Side-chain changes in a minibinder against an acetyltransferase

Target acetyltransferase sequence: MTPQECWNEYKAINPEIGDEIDAWAFGVAPDLLAELVVQGVKTATASAYDEYVHYEEELPKVGDLDVVLDGQGQAVAIIETTKVTVLPFRDVSADHAYKEGEGDRSLAYWCQVHEELFTKWLAEIGLSFSPASKVVLEEFQVVYKSVKD

Starting minibinder sequence: HMTPAEKAQDAINKAIIAWYRRRFSKHLVRALKYVFRLRFKLSRAQGDEELRAELREKLAAAEARFEKVLKENIAEKEAAAQQ

The predicted pose of the binder on its target:
């Protein structure tokens, strides 16, 4: 199912959504993380605040809709942002790490993986990452699943 | 309010972005979007040479970063395929 086909199916149920489609795959393990979203195991994600500043992007907002893609670019679900939190990396909770659904779902695992990732991504734009660096946490719910018959 | 030429370029840019979205990470795609944003700002900055000089400098840096991140993503894909 293409992103456009998935969006059109959801629009038939919810005609108030617009025509602009935000479709993307997760940056690491896109098939695994997409499956975790479909299963309701993954209900949160995180990004570095300084990337939003550098790229002049707007922060995510509650009610934003996104089409989640697998590693083949096929739509698997549409998610709706339900909560946005900006805070220092060191203040991220075990509850958030659990909602991300990755690895053993522990805070320790989440911190290790995300410290390495954010350090790499920020270095590419000439910035450093530390425990004081702000992160953007998003919680979301699945509002539509692609039908696999 | 976009001109017809700007709308045509925007449509091309959106098609290019869609191609990258299906093949590469969200992280690489945001770097590409920034390049397109800077190109649009530069096209609108006619008659302001100080702003144009600033935007050209930012654009060159953004293009170089996109190329670097793209090369790294390709190398990561090739390394993963060899395992």
């Amino acid at each position: 199912m293409t992103p456009q086909e998935c969006w059109n199916e959801y629009k038939a149920i919810n005609p108030e959504i617009g025509d602009e489609i935000d479709a993307w795959a997760f940056g690491v393990a896109p098939d695994l993380l997409a499956e975790l979203v479909v299963q309701g195991v993954k209900t949160a994600t995180a990004s570095a605040y300084d990337e939003y500043v550098h790229y002049e992007e707007e922060l995510p907002k509650v009610g934003d809709l996104d089409v989640v893609l697998d590693g083949q670019g096929q739509a698997v679900a549409i998610i709706e942002t339900t909560k946005v939190t900006v805070l220092p990396f060191r203040d991220v909770s075990a509850d958030h790490a659990y909602k991300e659904g990755e690895g053993d779902r522990s805070l320790a695992y989440w911190c290790q993986v995300h410290e390495e990732l954010f350090t790499k991504w920020l270095a590419e734009i000439g910035l450093s990452f530390s425990p004081a660096s702000k992160v953007v946490l998003e919680e979301f719910q699945v509002v539509y699943k692609s039908v696999k018959d | 309010h976009m001109t017809p030429a700007e709308k045509a370029q925007d449509a091309i840019n959106k098609a290019i972005i869609a191609w990258y979205r299906r093949r590469f990470s969200k992280h690489l795609v945001r770097a590409l979007k920034y390049v397109f944003r800077l190109r649009f700002k530069l096209s609108r900055a006619q008659g302001d040479e100080e702003l144009r000089a600033e935007l050209r400098e930012k654009l060159a840096a953004a293009e170089a970063r996109f190329e670097k991140v793209l090369k790294e993503n390709i190398a990561e894909k090739e390394a993963a395929a060899q395992q």

All structures described here were computed, and every binding outcome is a prediction drawn from them, not a measurement.

The first change, R22->L, was predicted to preserve binding. In helix 1 of the binder, R22 had only grazed target G73, and the leucine rested against target P3 instead. Binder K68 also gained a salt bridge to target E124, with no net benefit. The starting design remained the template, the best design so far and the basis of the next variant.

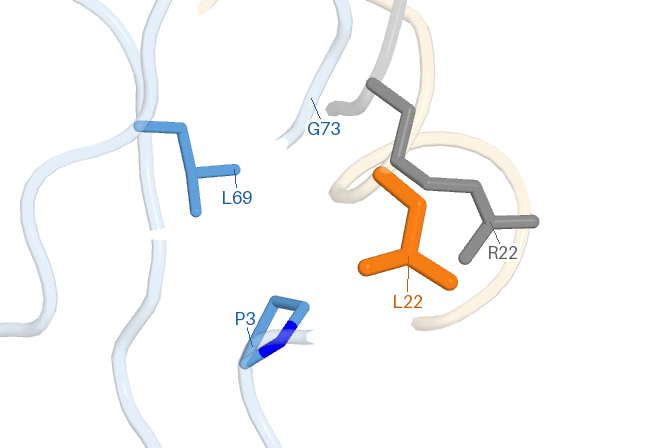
R22->L beside target P3, L69 and G73, with the old side chain in gray, the new one in orange and target residues in blue. Dashes in these pictures mark polar contacts in a single prediction; only those that persist from model to model count as bonds in the text.

Against the modeled target, the K41->N variant performed on par with the template and was set aside. The short, neutral asparagine in helix 2 gave up the lysine's salt bridge to target E56. Binder K58 paired with that glutamate instead, which may have covered the loss.

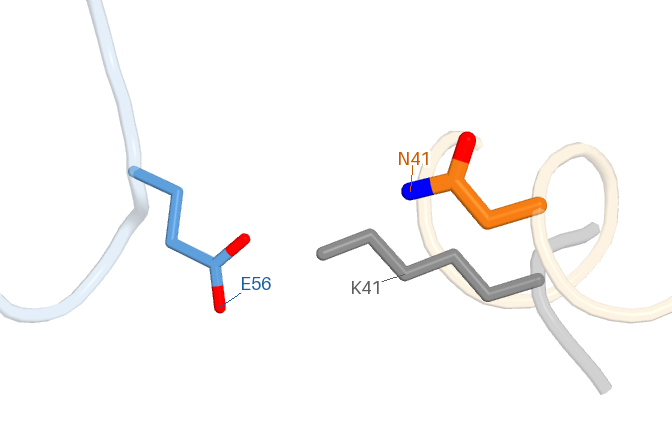
K41->N beside target E56.

With R37->D, the variant was expected to bind less well than the template, and it was dropped. R37, in helix 2, had lain against target E56. The variant could not be placed reliably on the target, so its contacts were unknown, although repulsion between aspartate and that glutamate was a plausible cause.

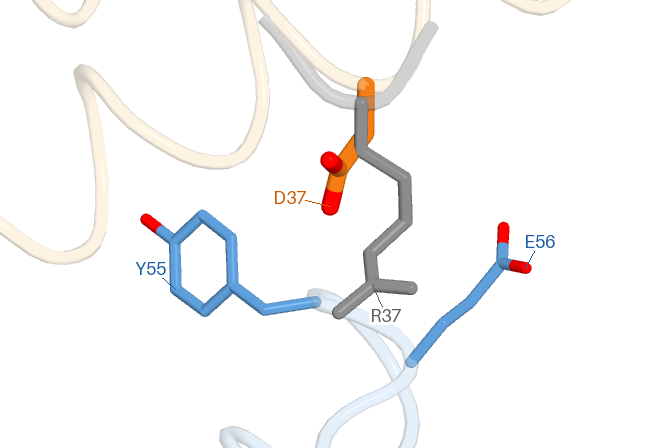
R37->D with target Y55 and E56.

R21->Q appeared to help predicted binding. The arginine in helix 1 had formed a salt bridge with target D22, while touching target A23 and hydrogen bonding to its backbone. Glutamine lost the salt bridge but kept both A23 contacts. Binder R22 gained a hydrogen bond to the backbone of target G73, and binder R30 settled against target E51, suggesting that the smaller side chain let the binder seat better. This variant became the template.

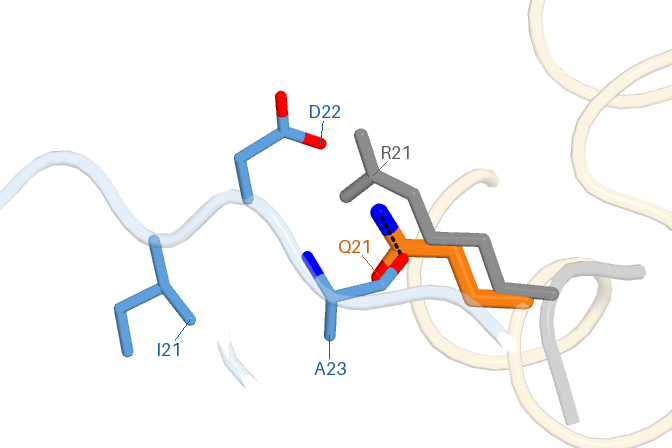
R21->Q with target I21, D22 and A23.

The computed outcome of R65->K was no real difference in binding. In helix 3, lysine kept the arginine's contact with target E124, including the hydrogen bond to its backbone, but no longer reached target I125. Binder A31 also lost contact with target Y55. One long, positive side chain apparently stood in for the other, and the template kept R65.

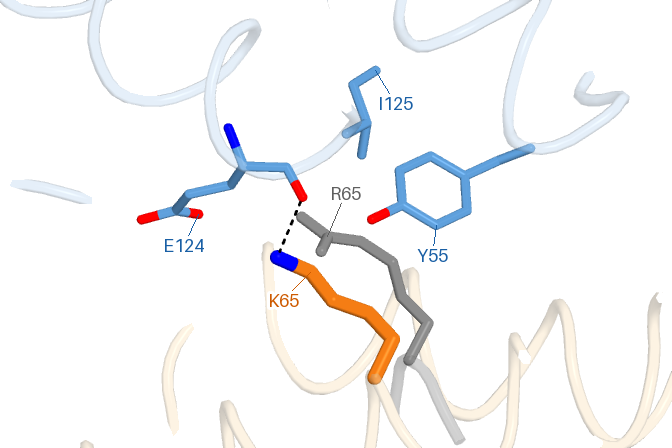
R65->K with target Y55, E124 and I125.

The predicted consequence of Q21->Y was weaker binding. Tyrosine lay against target A23 and W24, and binder S25 met target G27, but two hydrogen bonds to the target backbone disappeared, from binder position 21 to A23 and from binder R22 to G73. The added packing seemed a poor exchange for these bonds, and Q21 stayed.

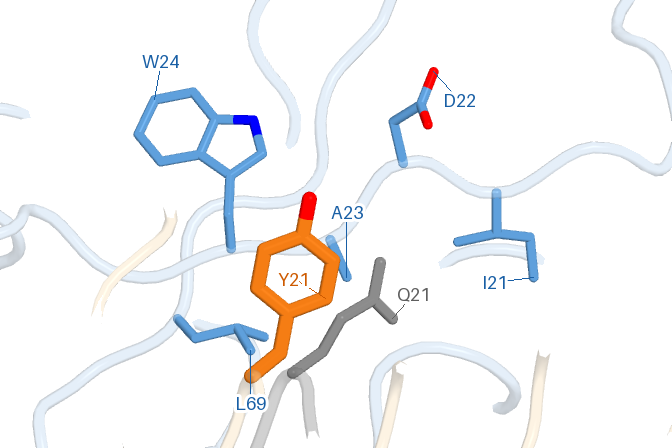
Q21->Y with target D22, A23 and W24.

In the model, the R22->N variant performed worse than the template and was discarded. In this template, binder R22 touched target P3 and G73 and hydrogen bonded to the G73 backbone. Asparagine, probably too short to bridge the gap, only brushed target P3, L69 and G73.

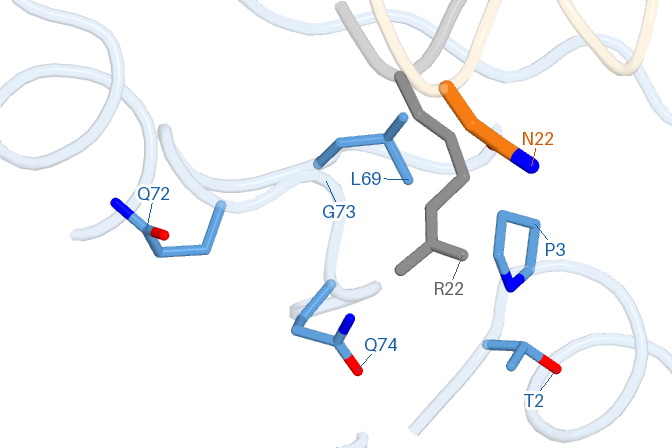
R22->N with target P3, L69, G73 and their neighbors.

With R22->E, the variant was expected to match the template. Glutamate lost the contacts with target G73 but still leaned on target P3, while binder A31 and R65 lost packing against target Y55 and E124, respectively. Since leucine and glutamate were both tolerated and asparagine was not, enough hydrocarbon to meet P3 may have mattered more than charge. The template kept R22.

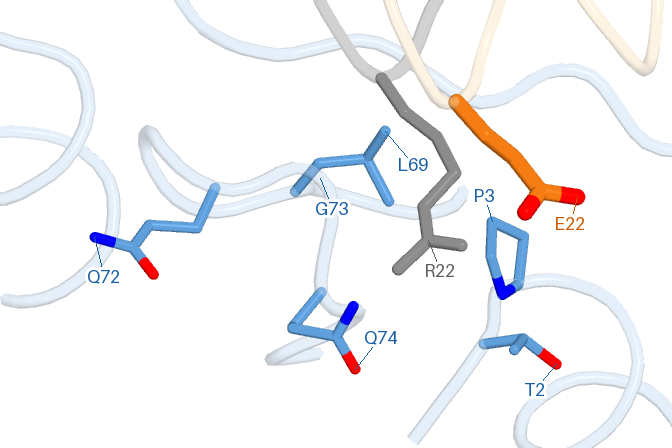
R22->E with target P3, L69, G73 and their neighbors.

A15->K looked neutral for predicted binding and was not kept. Neither side chain at this helix 1 position made lasting contact with the target. Elsewhere, binder A31 drew away from target Y55 and binder R65 from target I125, at no evident cost.

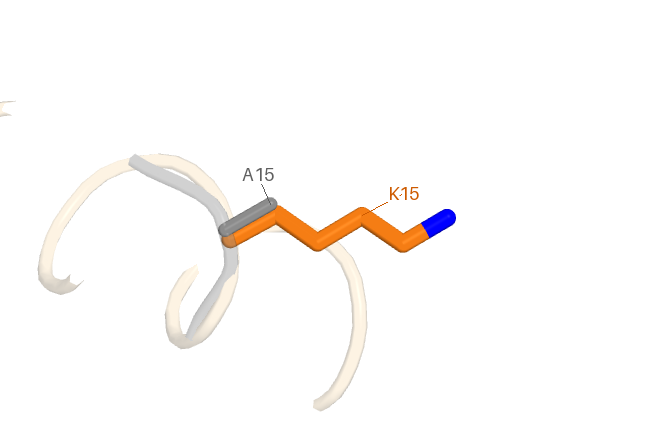
A15->K, with no target residue close enough to be drawn.

R30->S left computed engagement of the target about the same. From helix 2, the arginine had formed salt bridges with target E51 and E57 and rested on target Y55. Serine still touched Y55 and hydrogen bonded to E57, while binder H27 traded its hydrogen bond to target E124 for contact with E51. The two salt bridges thus seemed dispensable, although the template kept R30.

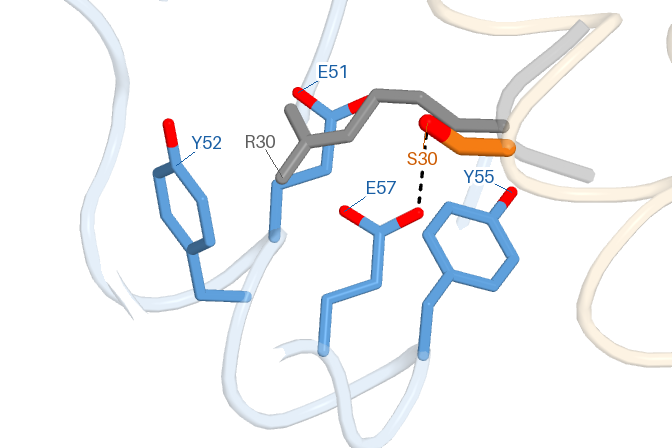
R30->S with target E51, Y52, Y55 and E57.

The predicted consequence of R65->L was much stronger binding. Leucine gave up the hydrogen bond to the backbone of target E124 and the contact with target I125, and nestled against target Y55 and E124. Binder K26 gained a backbone-to-backbone hydrogen bond with target A25, and binder Y34 and R37 met target H54 and E56, respectively, although some contacts with target A23 and E51 were lost. Because lysine had made no difference here, a compact, nonpolar side chain probably suited this surface better than a long, charged one. This variant became the template.

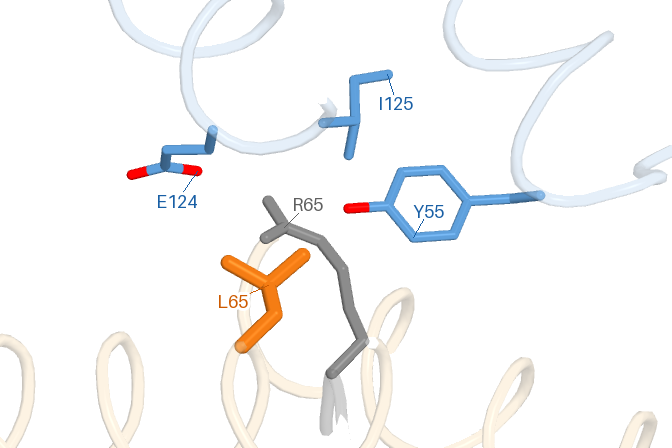
R65->L with target Y55, E124 and I125.

Against the modeled target, the H27->Y variant performed far worse than the template. The histidine in helix 2 had rested on target W121 and hydrogen bonded to target E124. Tyrosine touched target W121 and G27 but lost that bond. Binder Y34, R37 and L65 also lost packing contacts, which new polar contacts with target E20 and E56 did not offset. The larger ring may have pushed the neighboring interface out of position, and H27 stayed.

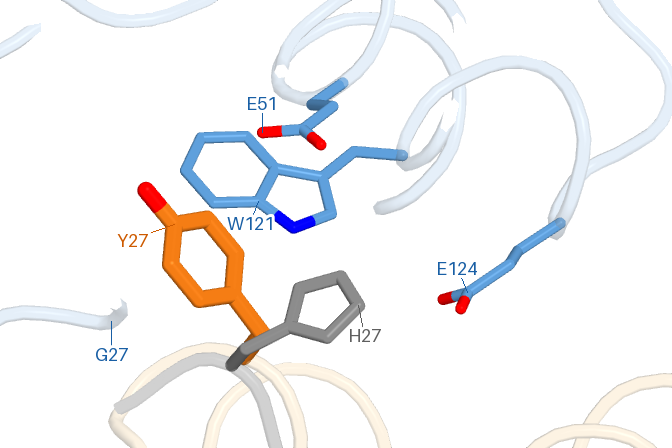
H27->Y with target G27, E51, W121 and E124.

With A31->I, the variant was expected to outperform the template as a binder. The alanine in helix 2 had scarcely reached target Y55, whereas isoleucine packed against it, presumably filling a gap with nonpolar surface. Binder K14 and K33 gained salt bridges to target E20 and D22, respectively, while binder K26 lost its backbone bond to target A25 and binder K68 its salt bridge to target E124. The change was carried into the template.

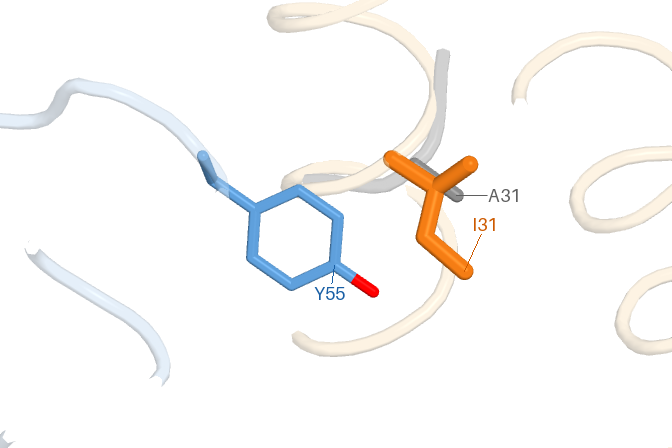
A31->I beside target Y55.

On this template, A15->K again looked neutral for predicted binding. As before, neither alanine nor lysine held a contact with the target, so the added charge had no apparent partner. A15 was retained.

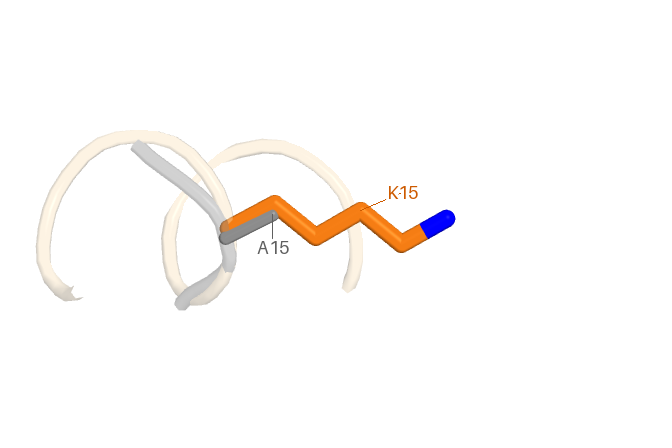
A15->K, with no target residue near enough to show.

The computed outcome of E72->L was a loss in binding. The glutamate in helix 3 had sat near the like charge of target E124, but it had also formed a salt bridge with target K120. Leucine made no lasting contact, and binder R22 lost its packing against target G73. The salt bridge seemed to be worth more than relief from the repulsion, and E72 stayed.

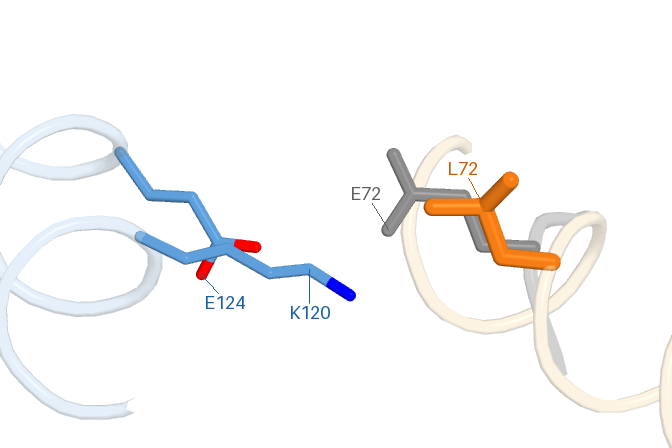
E72->L with target K120 and E124.

L65->M was predicted to weaken binding and was not kept. Methionine lay against target E124 just as leucine had, so the local contacts did not explain the result. Binder R37 did lose contact with target E56, which hinted that the longer, more flexible side chain altered how the binder sat.

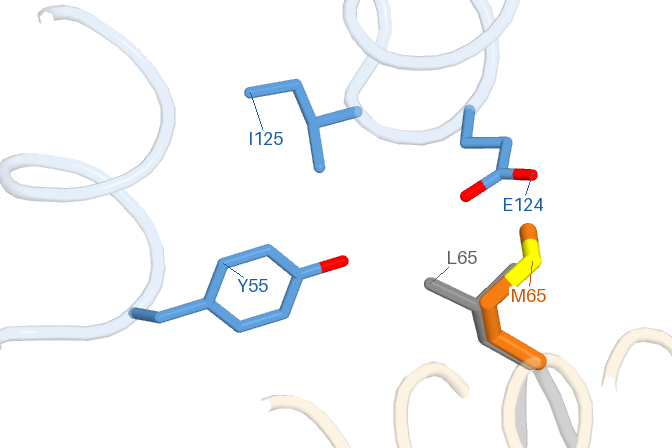
L65->M with target Y55, E124 and I125.

The best design overall was R21->Q/A31->I/R65->L, which had a confidently modeled interface and was predicted to bind far better than the starting design.

Final minibinder sequence: HMTPAEKAQDAINKAIIAWYQRRFSKHLVRILKYVFRLRFKLSRAQGDEELRAELREKLAAAEALFEKVLKENIAEKEAAAQQ

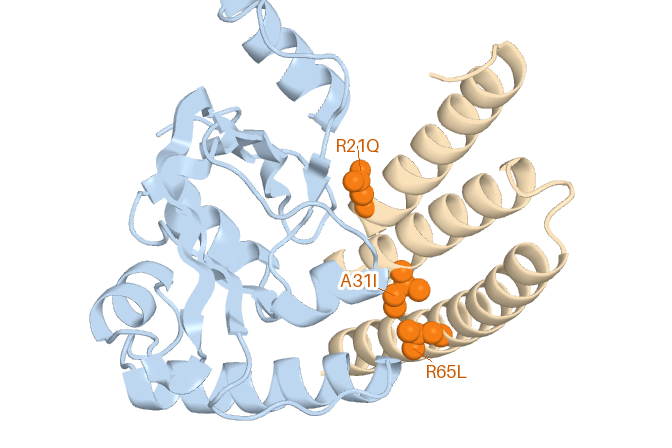
The final complex, with the target in pale blue, the binder in pale orange and the side chains that differ from the start as orange spheres.

Taken together, the predictions favored a binder that laid helix 2 across a largely acidic surface and supplied nonpolar packing around target Y55. That meant isoleucine over alanine at binder position 31 and, above all, leucine at 65 over arginine or methionine. They also favored specific polar side chains: glutamine at 21 for the backbone of target A23, histidine at 27 for target W121 and E124, arginine at 37 beside target E56, and glutamate at 72 for target K120. Binder position 22 accepted arginine, leucine or glutamate near target P3, while positions 15, 30 and 41 tolerated the one replacement tried at each. The predictions disfavored a bulky tyrosine at binder position 21 or 27, a short asparagine at 22, an acidic aspartate at 37, and a leucine in place of the salt-bridging glutamate at 72.